The surface covered by the binder consisted of two helical stretches and their adjoining loops on a heavy-metal-associated domain-containing protein from Acidocella sp. Alanine, valine and glycine made up much of this patch, with acidic side chains alongside them.

Target sequence, possibly one domain of the protein: MTGIQKAEGQWHEFAVPEMHCGGCVRAIEAAVKAVEPDALVVAELEARRVKVKGTLAAGVYQEAIEGAGFDARLV

Starting binder, a 116-residue nanobody: QVQLVESGGGLVQPRGSLRLSCAASGFTVSTYIMSWYRQAPGKEREMVSTILEKYNVINYSDSVKGRFTISRDNAKNTVYLHMNSLKPEDTAVYYCNAQRRKVSPWGQGTQVTVSS

Backbone model:
């Protein structure tokens, strides 16, 4: 059965002060997608914010962002 | 010092099986995001499987779901990739990666070649 393409989960928002460029954004998106390929990731470069909608605990996404090399704090 | 050593690659027949190992030193695998990636000639490196034990997270790429299984042995501080039903398109260098707070070591890679 199909019907898997829905945006499940909750939005989580992280302050990511070291996110300065498009390369940073791509690295963060890749790291989050490695833990949850179907997650939605929105990076707001000017605001230094990353929003993730997914089904896992917020700590998972924080660890993914930090694993990519960027401090992250849940807001 | 954090190090990862992959082993277990080799030449295998189609529909065969292989177990890759990633032995870690300098850190505990259960506290890191542990991943297997692979890179075939002329292609970009792609995620194969990820495990983050702390949160009971296991994930697989669509291309390997149902055929590959990631696991770990904490006593040996080792992560495994159990590969079943292997296909020629699984031929690649397989890399182990560990990620936690600005630390993201990679192993040297181990070659898996699937041919008849």
């Amino acid at each position: 059965m199909t019907g898997i393409q829905k945006a499940e989960g909750q939005w989580h928002e992280f302050a990511v002060p070291e996110m300065h460029c498009g390369g940073c954004v791509r690295a963060i998106e890749a790291a989050v997608k490695a833990v949850e390929p179907d997650a939605l990731v929105v990076a707001e470069l000017e605001a230094r914010r990353v929003k993730v909608k997914g089904t896992l605990a917020a700590g998972v996404y924080q660890e993914a962002i930090e694993g990519a090399g960027f401090d992250a704090r849940l807001v | 010092q954090v190090q990862l050593v992959e082993s277990g690659g080799g030449l295998v027949q189609p529909r065969g099986s292989l177990r890759l190992s990633c032995a870690a030193s300098g850190f505990t695998v259960s506290t890191y995001i542990m991943s297997w990636y692979r890179q075939a000639p002329g292609k970009e490196r792609e995620m194969v499987s990820t495990i983050l034990e702390k949160y009971n997270v296991i994930n697989y790429s669509d291309s390997v779901k149902g055929r590959f299984t990631i696991s770990r042995d904490n006593a040996k501080n080792t992560v495994y990739l159990h590969m079943n039903s292997l296909k020629p398109e699984d031929t690649a260098v397989y890399y182990c990666n560990a990620q936690r707070r600005k630390v993201s070591p990679w192993g040297q890679g181990t070659q898996v070649t699937v041919s008849s």

Every structure and binding outcome described here was predicted by computation, and none was measured. Residues are numbered sequentially along each chain, not by an antibody scheme. Each variant was made from the template, meaning the best design up to that point.

## Variant 1: T50N

T50N, in CDR2, lowered predicted affinity sharply. The threonine had hydrogen-bonded to the backbone of target A34 and rested against target A34 and V35, whereas asparagine yielded no reliable model of the complex. Asparagine can also donate a hydrogen bond, but its different reach and lack of a methyl group may suit this nonpolar spot poorly.

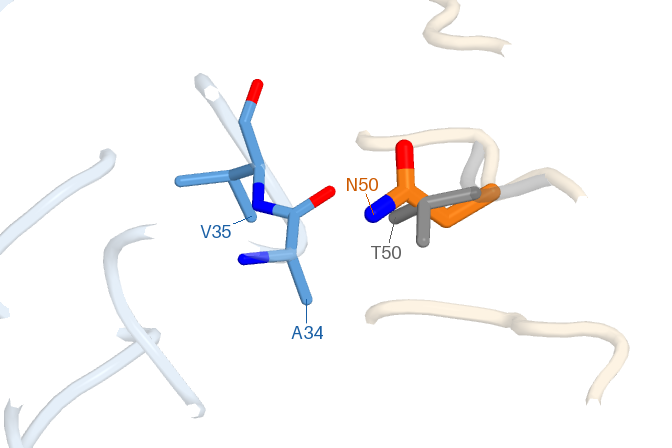
T50N laid onto the template's pose, with the old side chain in gray, the new one in orange and target A34 and V35 in blue. Here and below, any dashes link polar atoms that lie close in one sampled model; the discussion ignores those that don't recur across predictions.

## Variant 2: I33S

Predicted affinity fell steeply with the CDR1 mutation I33S. Isoleucine had bridged the two helices, touching target V35, E63 and A64, and with serine the binder could not be placed with certainty. A small polar residue probably left that space unfilled.

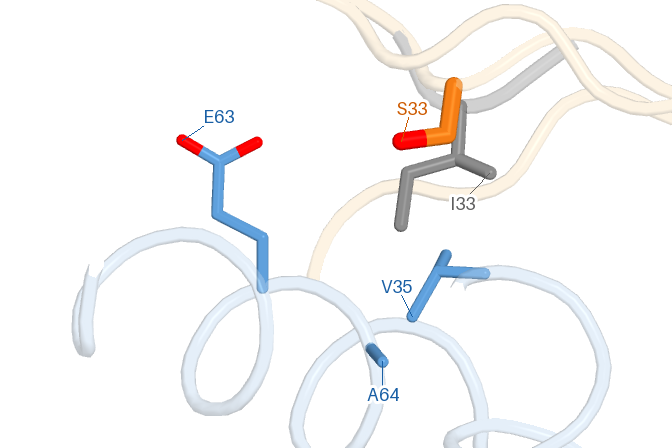
I33S superimposed on the template's pose, beside target V35, E63 and A64.

## Variant 3: N59T

N59T, in CDR2, produced a large rise in predicted affinity and became the template. Like asparagine, threonine hydrogen-bonded to the backbone of target V35 and lay against target V35 and P37. The binder's framework residue M47 also gained contact with P37. The branched, less flexible threonine may hold the same hydrogen bond with a better nonpolar fit.

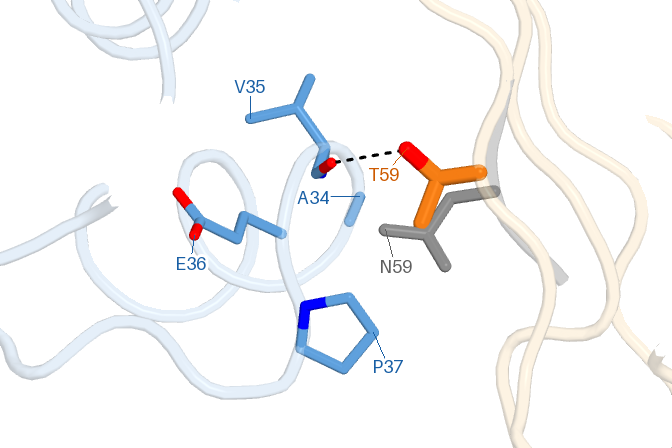
N59T with target A34, V35, E36 and P37.

## Variant 4: I33N

With I33N, predicted affinity dropped far below the template's. No dependable binding arrangement remained once isoleucine was taken from its place against target V35, E63 and A64. Asparagine is nearer to isoleucine in size than serine is, suggesting that nonpolar character mattered here.

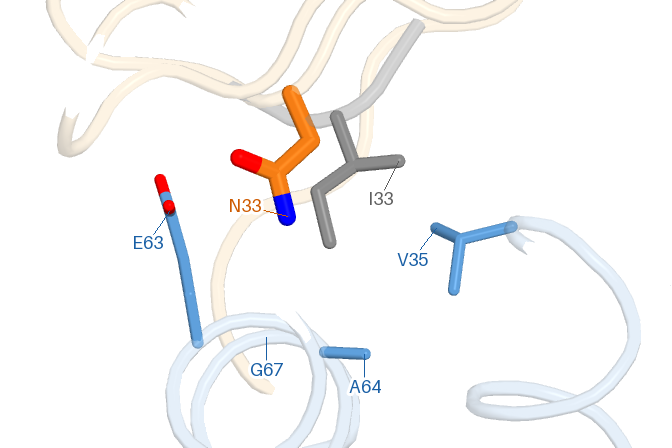
I33N with target V35, E63, A64 and G67.

## Variant 5: R101L

The CDR3 mutation R101L left predicted affinity about the same and was not kept. In the template, R101 made a backbone-to-backbone hydrogen bond with target G67. Leucine had no persistent contact, while binder Q99 gained one with target A31. The arginine side chain therefore seemed dispensable.

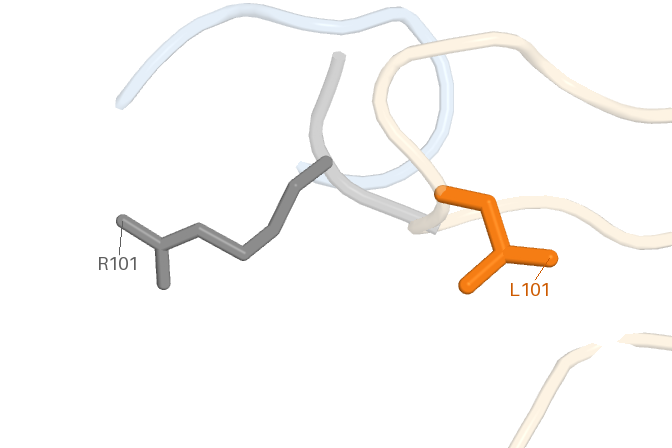
R101L with the old binder laid onto the new pose and no target residue near enough to be drawn.

## Variant 6: Q99D

A large fall in predicted affinity followed Q99D in CDR3. Glutamine had lain against target G67, but the aspartate variant had no well-defined placement. Its shorter reach, or its negative charge near an acidic surface, could account for this.

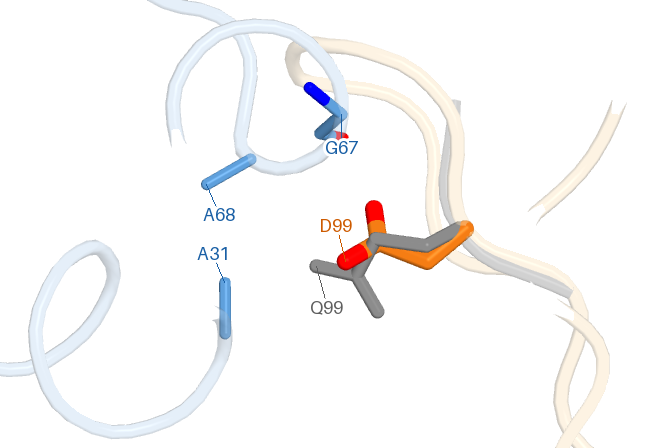
Q99D laid onto the template's pose, with target A31, G67 and A68.

## Variant 7: I33M

I33M lowered predicted affinity. Methionine still reached target V35 and A64 but not E63, and binder T50 lost its packing against target A34 and V35. A nonpolar chain was apparently better tolerated than a polar one, though this unbranched one did not reproduce the fit of isoleucine.

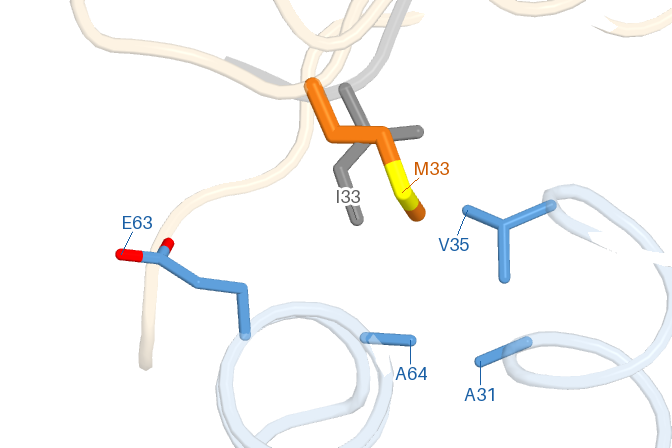
I33M with target A31, V35, E63 and A64.

## Variant 8: T59W

Predicted affinity fell markedly with T59W. Threonine had bonded to the backbone of target V35 and touched target V35 and P37, whereas tryptophan gave no trustworthy complex. The indole was probably too bulky for a site so close to the target's backbone.

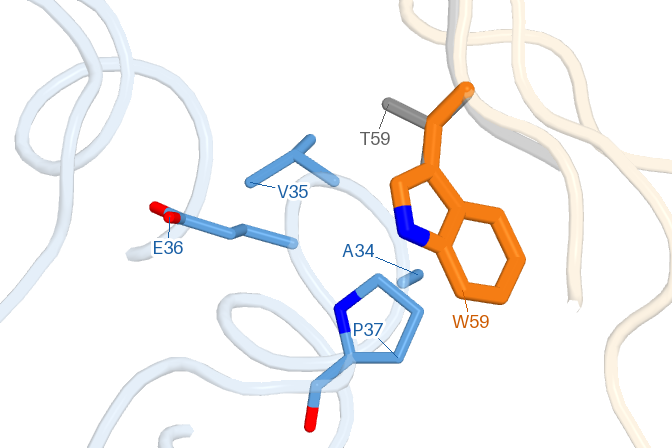
T59W superimposed on the template's pose, with target A34, V35, E36 and P37.

## Variant 9: S35R

S35R, in CDR1, caused a steep fall in predicted affinity. The serine had made no lasting contact with the target, yet arginine left the binding mode unresolved. Lost contacts cannot explain this, but there may have been no room for a long, charged side chain.

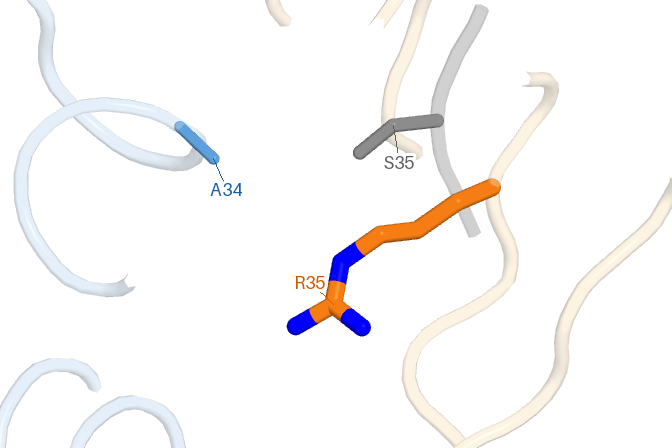
S35R with target A34.

## Variant 10: L52F

Predicted affinity rose with the CDR2 mutation L52F, which was carried forward. Leucine had only grazed target V60 and E63, while phenylalanine packed against both, probably because its ring filled the gap. Elsewhere, binder K102 gained a backbone hydrogen bond with target E66 and contact with target F70, and binder M47 lost touch with target P37.

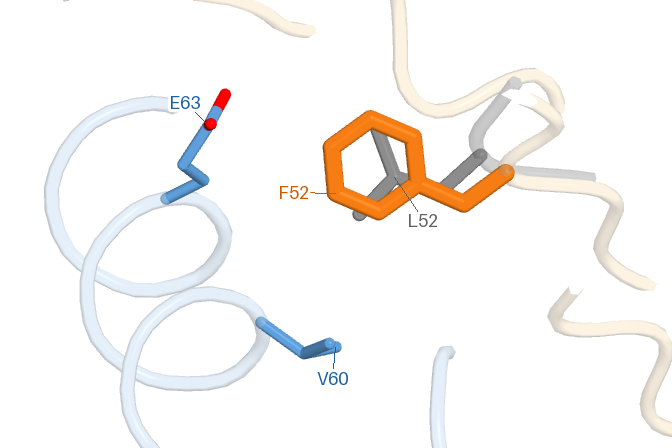
L52F with target V60 and E63.

## Variant 11: R100S

R100S, in CDR3, made no appreciable difference to predicted affinity, so the template stood. Arginine had just brushed target G67, with which serine formed a backbone-to-backbone hydrogen bond. Binder Q99 gained packing and a hydrogen bond with target A31, and binder R101 a salt bridge with target D71. However, binder K102 lost its links to target E18, E66 and G69, so gains and losses may have cancelled.

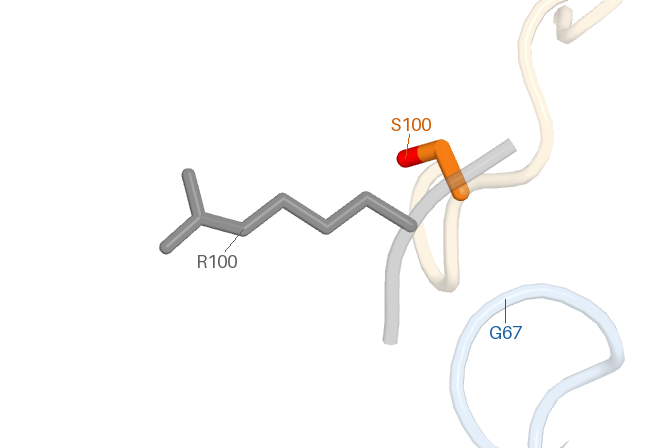
R100S and target G67, with the old binder laid onto the new pose.

## Variant 12: R101K

R101K raised predicted affinity and entered the template. Lysine, like arginine, made only marginal contact with target E66 and G67. The contacts did not explain the improvement.

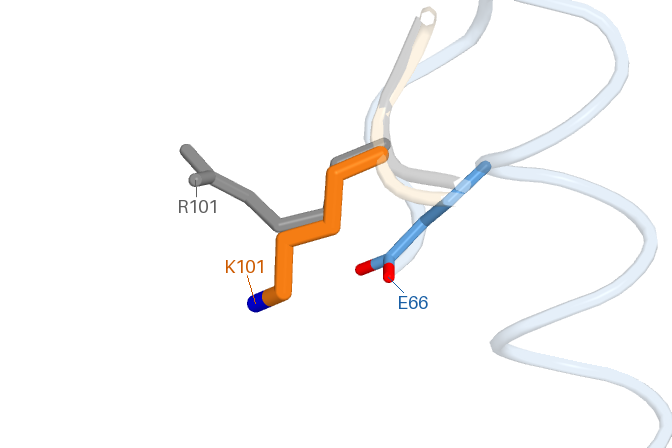
R101K with target E66.

## Variant 13: K101N

Predicted affinity held roughly level with K101N, and lysine was retained. Both residues merely skimmed target E66 and G67, suggesting that this peripheral position did not require a positive charge.

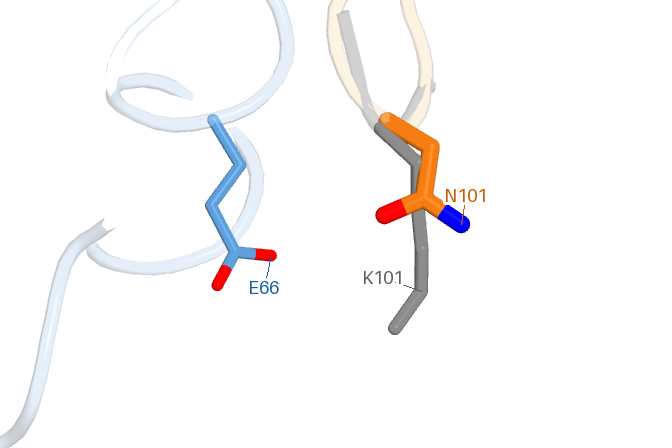
K101N with target E66.

## Variant 14: K102I

The CDR3 mutation K102I left predicted affinity essentially unchanged and was not adopted. Lysine had formed salt bridges with target E18 and D71, shared a backbone hydrogen bond with target E66 and lain against target G69 and F70. Isoleucine made no stable contact, and binder V57 also parted from target V60. In possible compensation, binder K101 took up a salt bridge with D71, while binder T50 and Q99 met target V35 and A31, respectively.

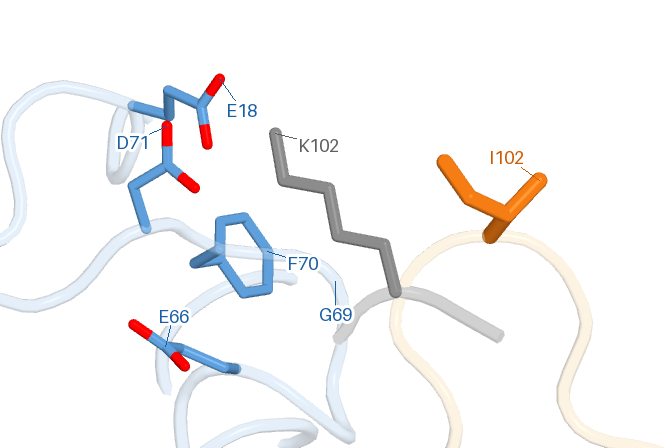
K102I with target E18, E66, G69, F70 and D71.

## Variant 15: I33W

I33W brought a large fall in predicted affinity. Where isoleucine had fitted among target V35, E63 and A64, tryptophan produced no convincing docked structure. Its ring system probably exceeded the space available.

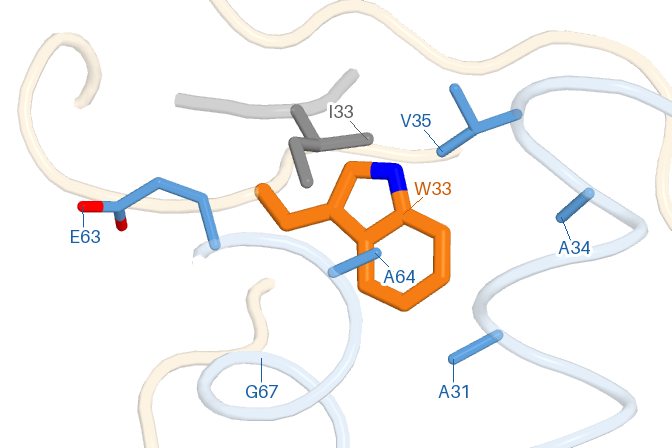
I33W with target A31, A34, V35, E63, A64 and G67.

## Variant 16: F52L

The reversion F52L sharply reduced predicted affinity. Packing against target V60 and E63 dwindled to a light touch, and binder K102 lost its backbone bond with target E66 and its contact with target F70. This mirrored the gains of L52F and supported a space-filling role for the ring.

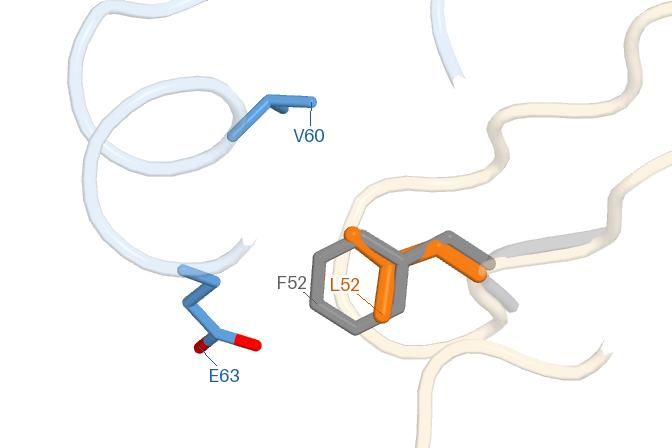
F52L with target V60 and E63.

## Variant 17: Q99R

With Q99R, predicted affinity rose, and the variant became the template. Arginine lay against target G67 just as glutamine had, with no new salt bridge. Together with the fall for aspartate, this suggested a preference for a long, positively charged side chain near the acidic surface, although the contacts alone did not show why.

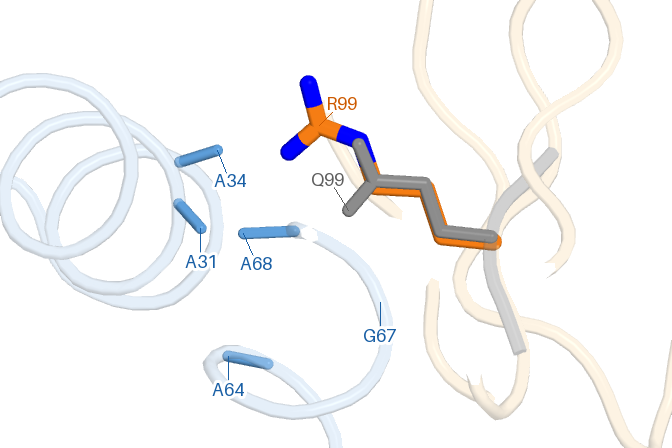
Q99R with target A31, A34, A64, G67 and A68.

## Variant 18: Y55L

Predicted affinity fell greatly with Y55L in CDR2. Tyrosine had covered target A57, G59 and V60, but leucine did not reach A57. Binder F52 and K102 lost contact with target V60 and F70, respectively, and binder D62 came near the like-charged target D38. The broad ring may have helped to seat the whole binder.

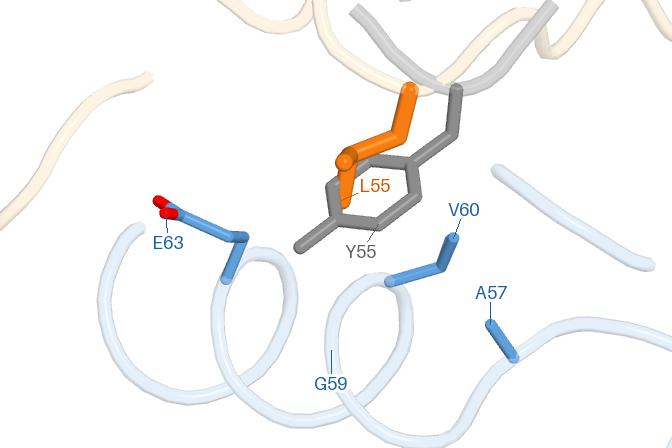
Y55L with target A57, G59, V60 and E63.

## Final design

The best design carried L52F/N59T/Q99R/R101K. Its predicted affinity was far above that of the starting binder, and its modelled interface was well defined.

Final sequence: QVQLVESGGGLVQPRGSLRLSCAASGFTVSTYIMSWYRQAPGKEREMVSTIFEKYNVITYSDSVKGRFTISRDNAKNTVYLHMNSLKPEDTAVYYCNARRKKVSPWGQGTQVTVSS

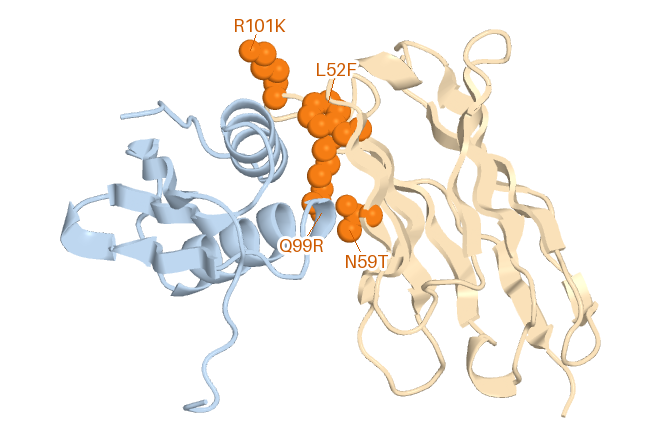
The whole final complex, with the target in pale blue, the binder in pale orange and side chains that differ from the start as orange spheres.

The predictions favored a closely fitted, largely nonpolar surface from CDR1 and CDR2. On the binder, this meant isoleucine at 33 to span the helices, compact threonines at 50 and 59 to hydrogen-bond with the backbone of target A34 and V35, and aromatic rings at 52 and 55 around target V60. Binder M47 and V57 added packing and K54 formed a salt bridge with target E63, but these were not varied.

In CDR3, the predictions favored arginine at 99 and, for unclear reasons, lysine over arginine at 101. Positions 100 to 102 each tolerated an uncharged replacement, even where salt bridges were lost. The changes to avoid, by these predictions, were polar, unbranched or oversized side chains at binder position 33, arginine at 35, asparagine at 50, leucine in place of the rings at 52 and 55, great bulk at 59 and a short acidic residue at 99.